# Reading substitutions at a nanobody–glutaredoxin interface

The starting design was a nanobody (VHH) modelled against a glutaredoxin domain-containing protein from Saccharomycetaceae, which it met with all three CDR loops and part of its framework. Nothing was measured in the lab: the structures were predicted, and each effect was judged from a computed assessment of the interface.

Target sequence: MVSQETINRVKEMINEKEIFIASKTYCPYCFSTIKTLFEELKVPKSKALVLQLNEMDDGADIQEALFEINGQKTVPNIYINGKHIGGNSQLQDLKESGELDDLLEPIME

Starting nanobody: QWQLVESGGGLVQAGGSLRLSCTASGFTDDIEYMGWYRQTAGNEREWVAFIDYDGFAIYADSVKGRFTISRDNAKNTVYLQMNSLKPEDTAVYYCAAEGFLENELSWGQGTPVTVSS

Numbering runs sequentially along each chain and follows no antibody scheme. Residues belong to the nanobody unless marked as the target's.

Y33 in CDR1, framework W47 and much of CDR2 gathered around target C27, P28 and Y29, where a loop runs into a helix. CDR3 lay along target K24 and Y26 and reached the helix bearing target Q63, E64 and F67, while D30 and E32 met the target's K73–T74 loop. Each variant was compared with the parent sequence, meaning the best design up to that point.

## 1. E98D

With E98D in CDR3, predicted affinity rose sharply. Aspartate kept glutamate's salt bridge to target K24 and its hydrogen bond and packing with target Y26, giving up only the packing against the lysine. New backbone hydrogen bonds joined G99 to target K24 and L101 to target Q63. The shorter acid may have let the loop settle closer while preserving the charge pair. This variant became the parent sequence.

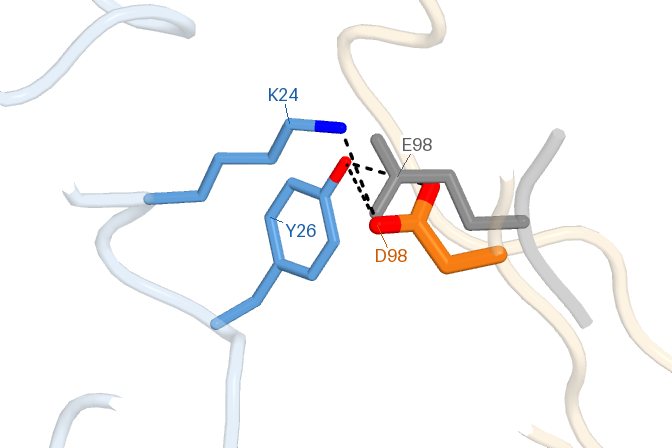
E98D beside target K24 and Y26, with the old side chain in gray, the new one in orange and target residues in blue. The close-ups each come from a single predicted structure, whose polar contacts are dashed; the text counts only contacts that most of the models share.

## 2. I58Y

The CDR2 substitution I58Y underperformed in silico. Isoleucine had rested against target P28 and Y29, whereas tyrosine touched target P28 and S32. D30 gained a salt bridge to target K73, but hydrogen bonds from Y37 to target Y26 and from I51 to target Y29 disappeared, as did W47's contact with target F31. The bulkier ring probably disturbed the surrounding fit.

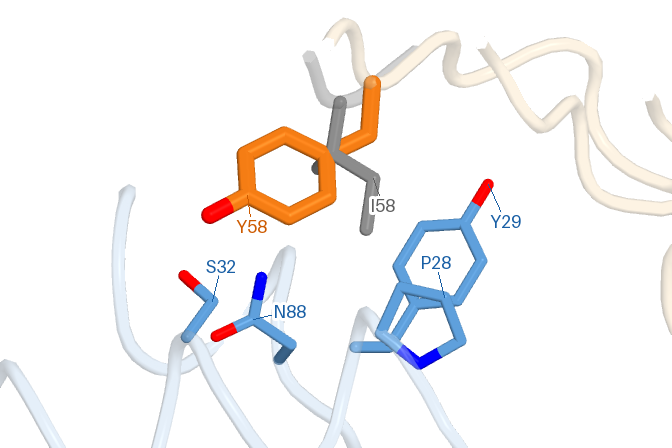
I58Y with target P28, Y29 and S32.

## 3. E104F

Computed binding went down with E104F in CDR3. Both residues hydrogen-bonded to target Y26 through the backbone, so the local contacts did not explain the drop. Farther along the loop, L101 lost its contact with target A60 and its backbone hydrogen bond to target Q63, which suggests an indirect effect on loop shape.

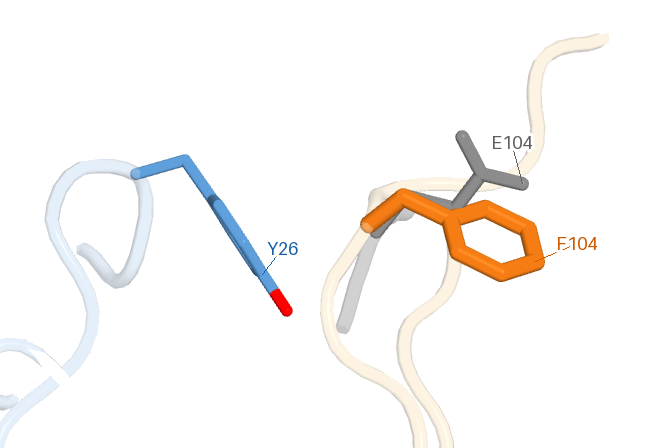
E104F next to target Y26.

## 4. F56Y

F56Y, in CDR2, left predicted affinity about the same. Like phenylalanine, tyrosine lay against target Y29 and S89 and made a backbone hydrogen bond to the former. The added hydroxyl appeared to find no useful partner, and the parent sequence stayed as it was.

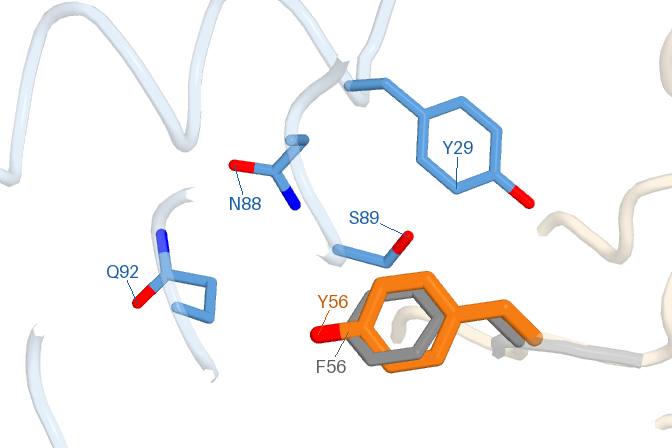
F56Y among target Y29, N88, S89 and Q92.

## 5. L101Y

Predicted affinity fell when L101Y was made in CDR3. Leucine had fitted against target A60, Q63 and E64, with a backbone hydrogen bond to the glutamine. Tyrosine retained only the packing with target Q63. Neighbouring F100 rearranged its contacts, and target K24 lost both the D98 salt bridge and the G99 hydrogen bond. A large, flat ring seemed to suit this helix surface less well than a branched aliphatic chain.

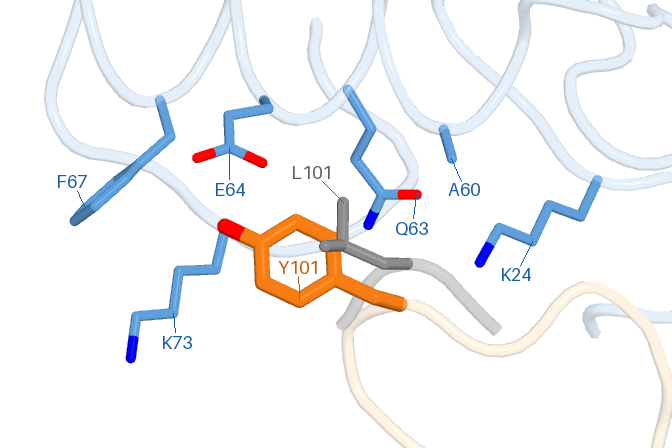
L101Y with target K24, A60, Q63 and E64.

## 6. L101S

At the same position, L101S sent computed binding down steeply. Serine made no lasting contact with the helix that leucine had covered, and F100 left target Q63 and F67 while picking up target T74. Taken with the tyrosine result, this suggests that the site needed a nonpolar side chain of about leucine's size and shape.

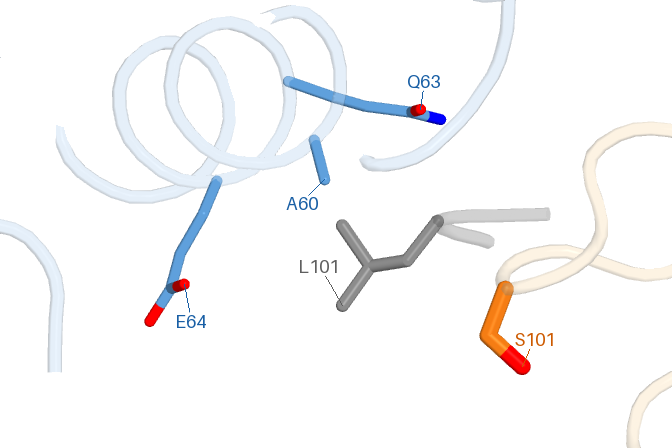
L101S facing target A60, Q63 and E64.

## 7. L105T

L105T, late in CDR3, was expected to reduce affinity greatly. Leucine had leaned on the ring of target Y26, but the smaller, more polar threonine found no stable partner, and the nanobody shifted on the target. D98 lost its salt bridge to target K24 and hydrogen bond to target Y26, while F56 moved from target S89 to target Q92. Leucine's nonpolar contact may have helped hold the whole arrangement in register.

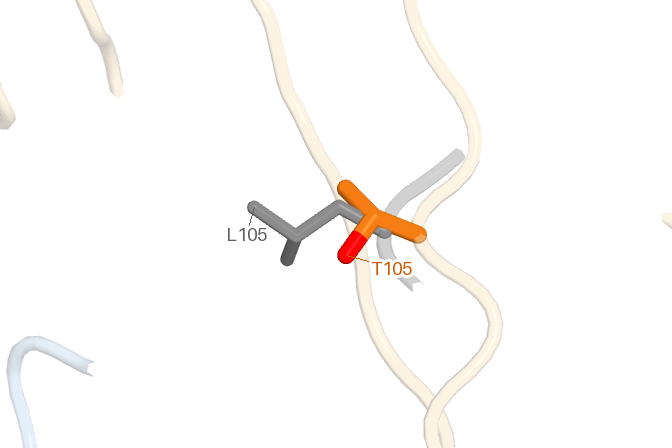
L105T with the old binder laid onto the new pose and no target residue near enough to draw.

## 8. D98V

The CDR3 variant D98V underperformed by a wide margin in silico. The nanobody could no longer be placed reliably on the target, so no new contacts could be read. Valine has neither the charge nor the side-chain oxygens with which aspartate had engaged target K24 and Y26, a likely reason for the loss.

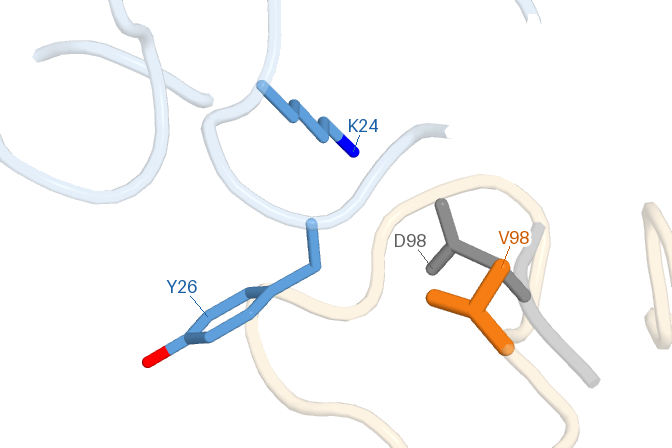
D98V with target K24 and Y26.

## 9. D98M

Predicted affinity also fell heavily with D98M. Again the prediction settled on no trustworthy arrangement of the complex. Methionine is longer and more flexible than valine but equally uncharged, so the two results point to the missing carboxylate, and its pairing with target K24 and Y26, more than to shape.

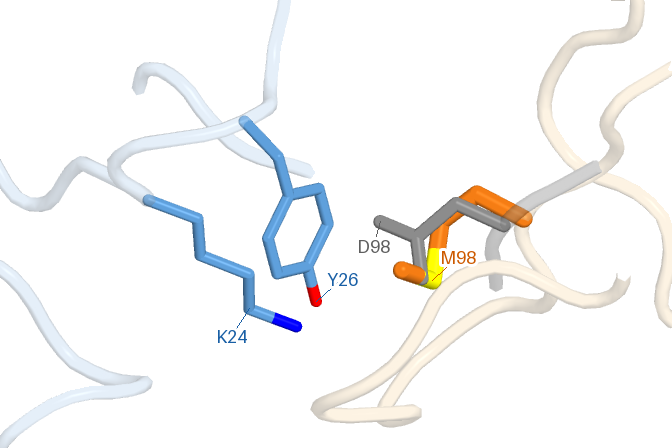
D98M with target K24 and Y26.

## 10. E32D

In CDR1, E32D made computed binding go up. Aspartate preserved glutamate's contact with target T74 and added a hydrogen bond to the backbone of target V75, while D30 gained a salt bridge to target K73. The shorter side chain apparently fitted this loop well enough to offset the links lost between W47 and target F31, D61 and target K35, and E102 and target Y26. E32D joined E98D in the parent sequence.

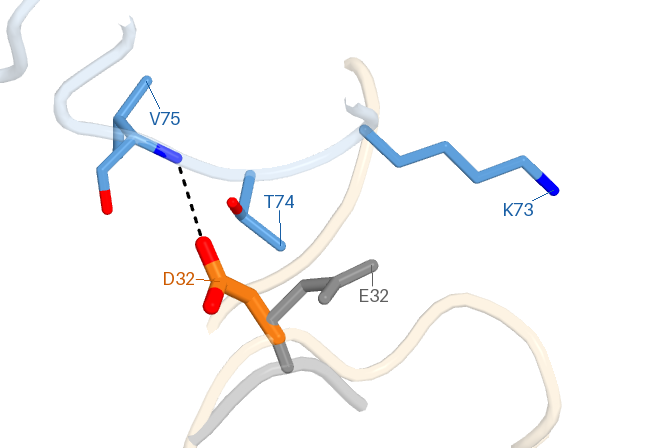
E32D alongside target K73, T74 and V75.

## 11. Y33G

A large fall in predicted affinity followed Y33G in CDR1. Tyrosine had spanned target C27, P28 and Y29, and glycine, having no side chain, held none of them. The D30 salt bridge to target K73 and the D32 hydrogen bond to target V75 also vanished. The ring probably both covered the target surface and braced the rest of CDR1.

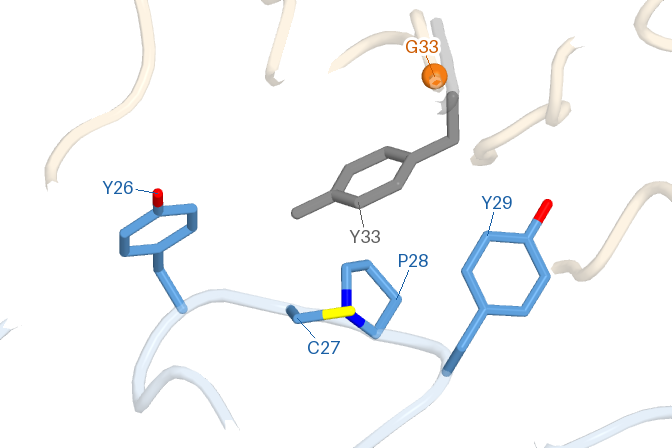
Y33G near target Y26, C27, P28 and Y29.

## 12. D30S

Computed binding was essentially unchanged by D30S in CDR1. Serine gave up the salt bridge to target K73 and formed nothing persistent in its place. That bridge had come and gone among other variants and seemed to contribute little, as is common for charge pairs exposed to water. The parent sequence kept D30.

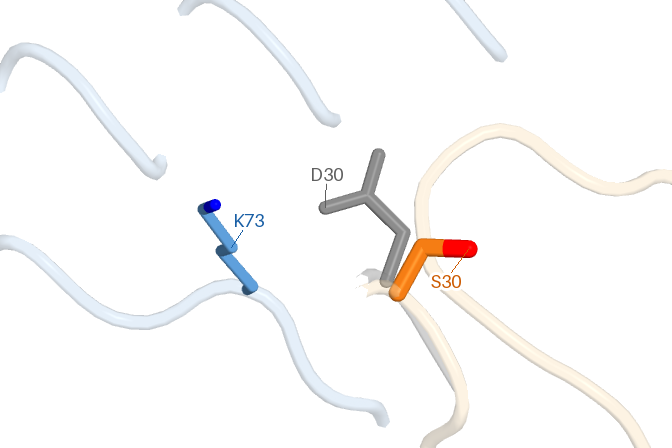
D30S opposite target K73.

## 13. Y33H

Y33H strongly underperformed the parent sequence in silico. Histidine still touched target Y29 but lacked tyrosine's contacts with target C27 and P28. D32 also let go of target T74 and V75, and D30 of target K73. Aromatic character alone appeared insufficient, perhaps because the smaller, more polar ring could not cover this largely nonpolar patch.

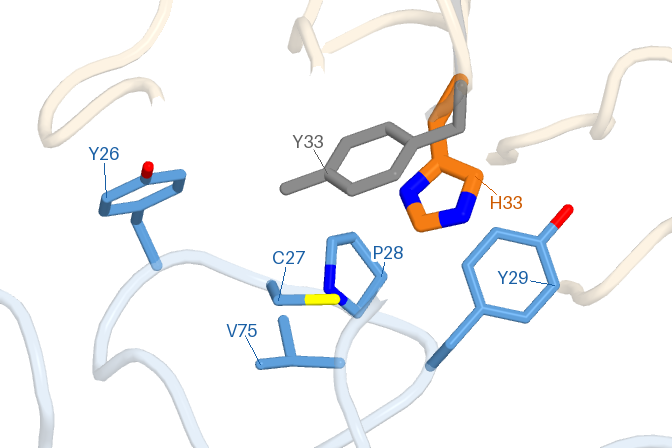
Y33H with target C27, P28, Y29 and V75.

## 14. I51P

With I51P in CDR2, predicted affinity held roughly level. The backbone hydrogen bond to target Y29 survived, consistent with a bond through the carbonyl, which proline retains. Gains, including contacts between D54 and target S89, may have balanced losses in CDR1, such as D32's hydrogen bond to target V75. The substitution was not carried forward.

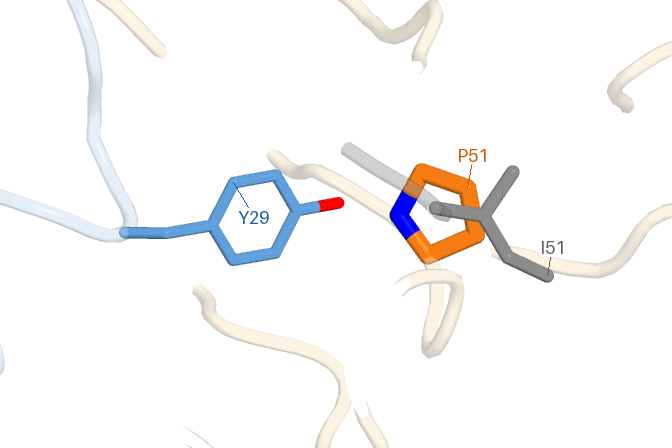
I51P beside target Y29.

## 15. Y33N

Computed binding went far down for Y33N in CDR1. Asparagine reached target Y29 but not target C27 or P28, and D32 lost its hydrogen bond to target V75. Glycine and histidine had shared those losses, strengthening the inference that this position depended on tyrosine's broad ring.

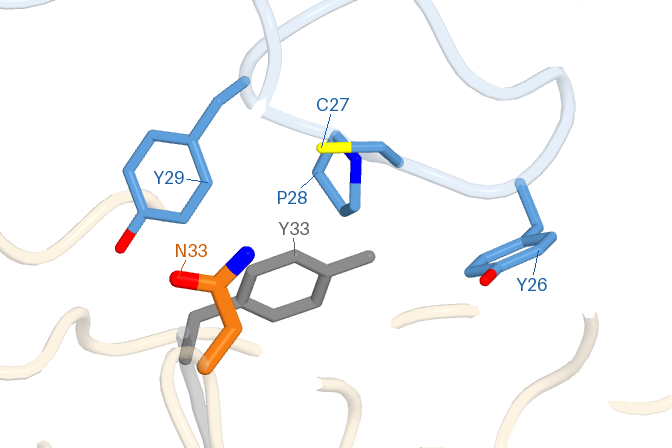
Y33N near target Y26, C27, P28 and Y29.

## 16. F100N

The CDR3 substitution F100N was expected to reduce affinity substantially. Phenylalanine had nestled among target Q63, E64, F67 and K73. Asparagine kept the packing only with target K73, although it made a backbone hydrogen bond to target Q63. The D30 and D98 salt bridges and D32's hydrogen bond to the target were lost too. A small amide presumably could not fill the space between the target's helix and loop.

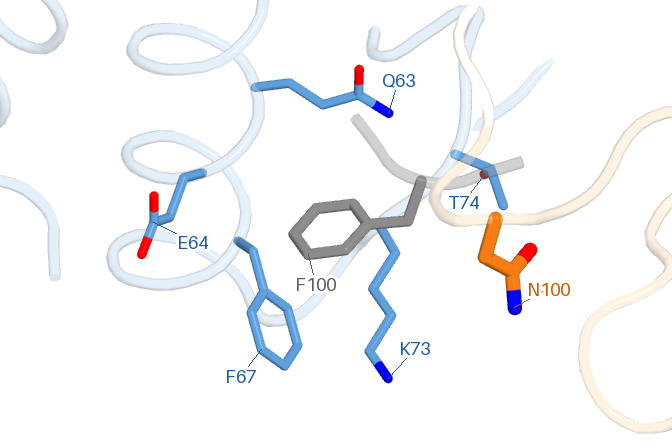
F100N among target Q63, E64, F67 and K73.

## 17. F56H

F56H, in CDR2, outperformed the parent sequence in silico. Histidine kept the backbone hydrogen bond to target Y29 and the contact with target S89, but no longer lay against the tyrosine. Elsewhere, W47 regained target F31. Since F56Y had been neutral, a smaller polar ring may have sat more comfortably here, though the contacts did not clearly account for the gain. The substitution was kept.

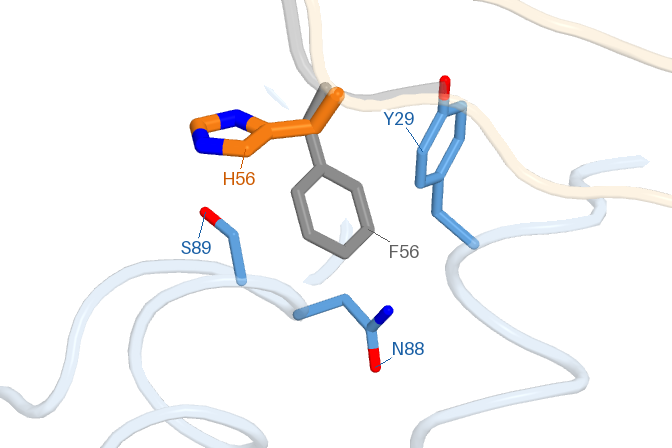
F56H with target Y29, N88 and S89.

## The resulting design and what the target favored

The best design overall was E32D+F56H+E98D, with a confidently modelled interface and a predicted affinity far above that of the starting nanobody.

Final sequence: QWQLVESGGGLVQAGGSLRLSCTASGFTDDIDYMGWYRQTAGNEREWVAFIDYDGHAIYADSVKGRFTISRDNAKNTVYLQMNSLKPEDTAVYYCAADGFLENELSWGQGTPVTVSS

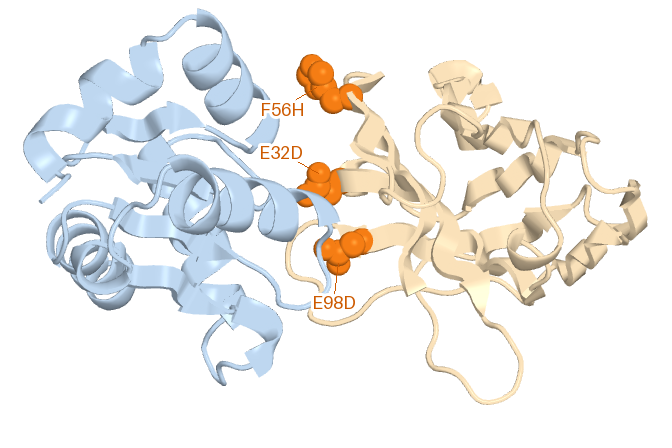
The whole final complex, with the target in pale blue, the nanobody in pale orange and the side chains of E32D+F56H+E98D as orange spheres.

The predictions favored an acid at nanobody position 98 to engage target K24 and Y26, with aspartate well ahead of glutamate. Aspartate was also preferred to glutamate at position 32, where it reached the backbone of target V75. Around these polar anchors, the modelled interface relied on well-fitted larger side chains: tyrosine at 33 across target C27–Y29, phenylalanine at 100 between target F67 and K73, leucine at 101 against the target's A60–E64 stretch, and leucine at 105 on target Y26. Histidine was the best of the rings compared at 56, while serine at 30 and proline at 51 were tolerated without benefit.

By the same predictions, a designer should avoid nonpolar replacements for the acid at 98, smaller or more polar residues at 33, 100, 101 and 105, and added aromatic bulk at 58, 101 and 104. Many of these changes also disturbed contacts beyond the substituted residue, so the favored side chains were those that suited their own patch of target while leaving the main anchors in place.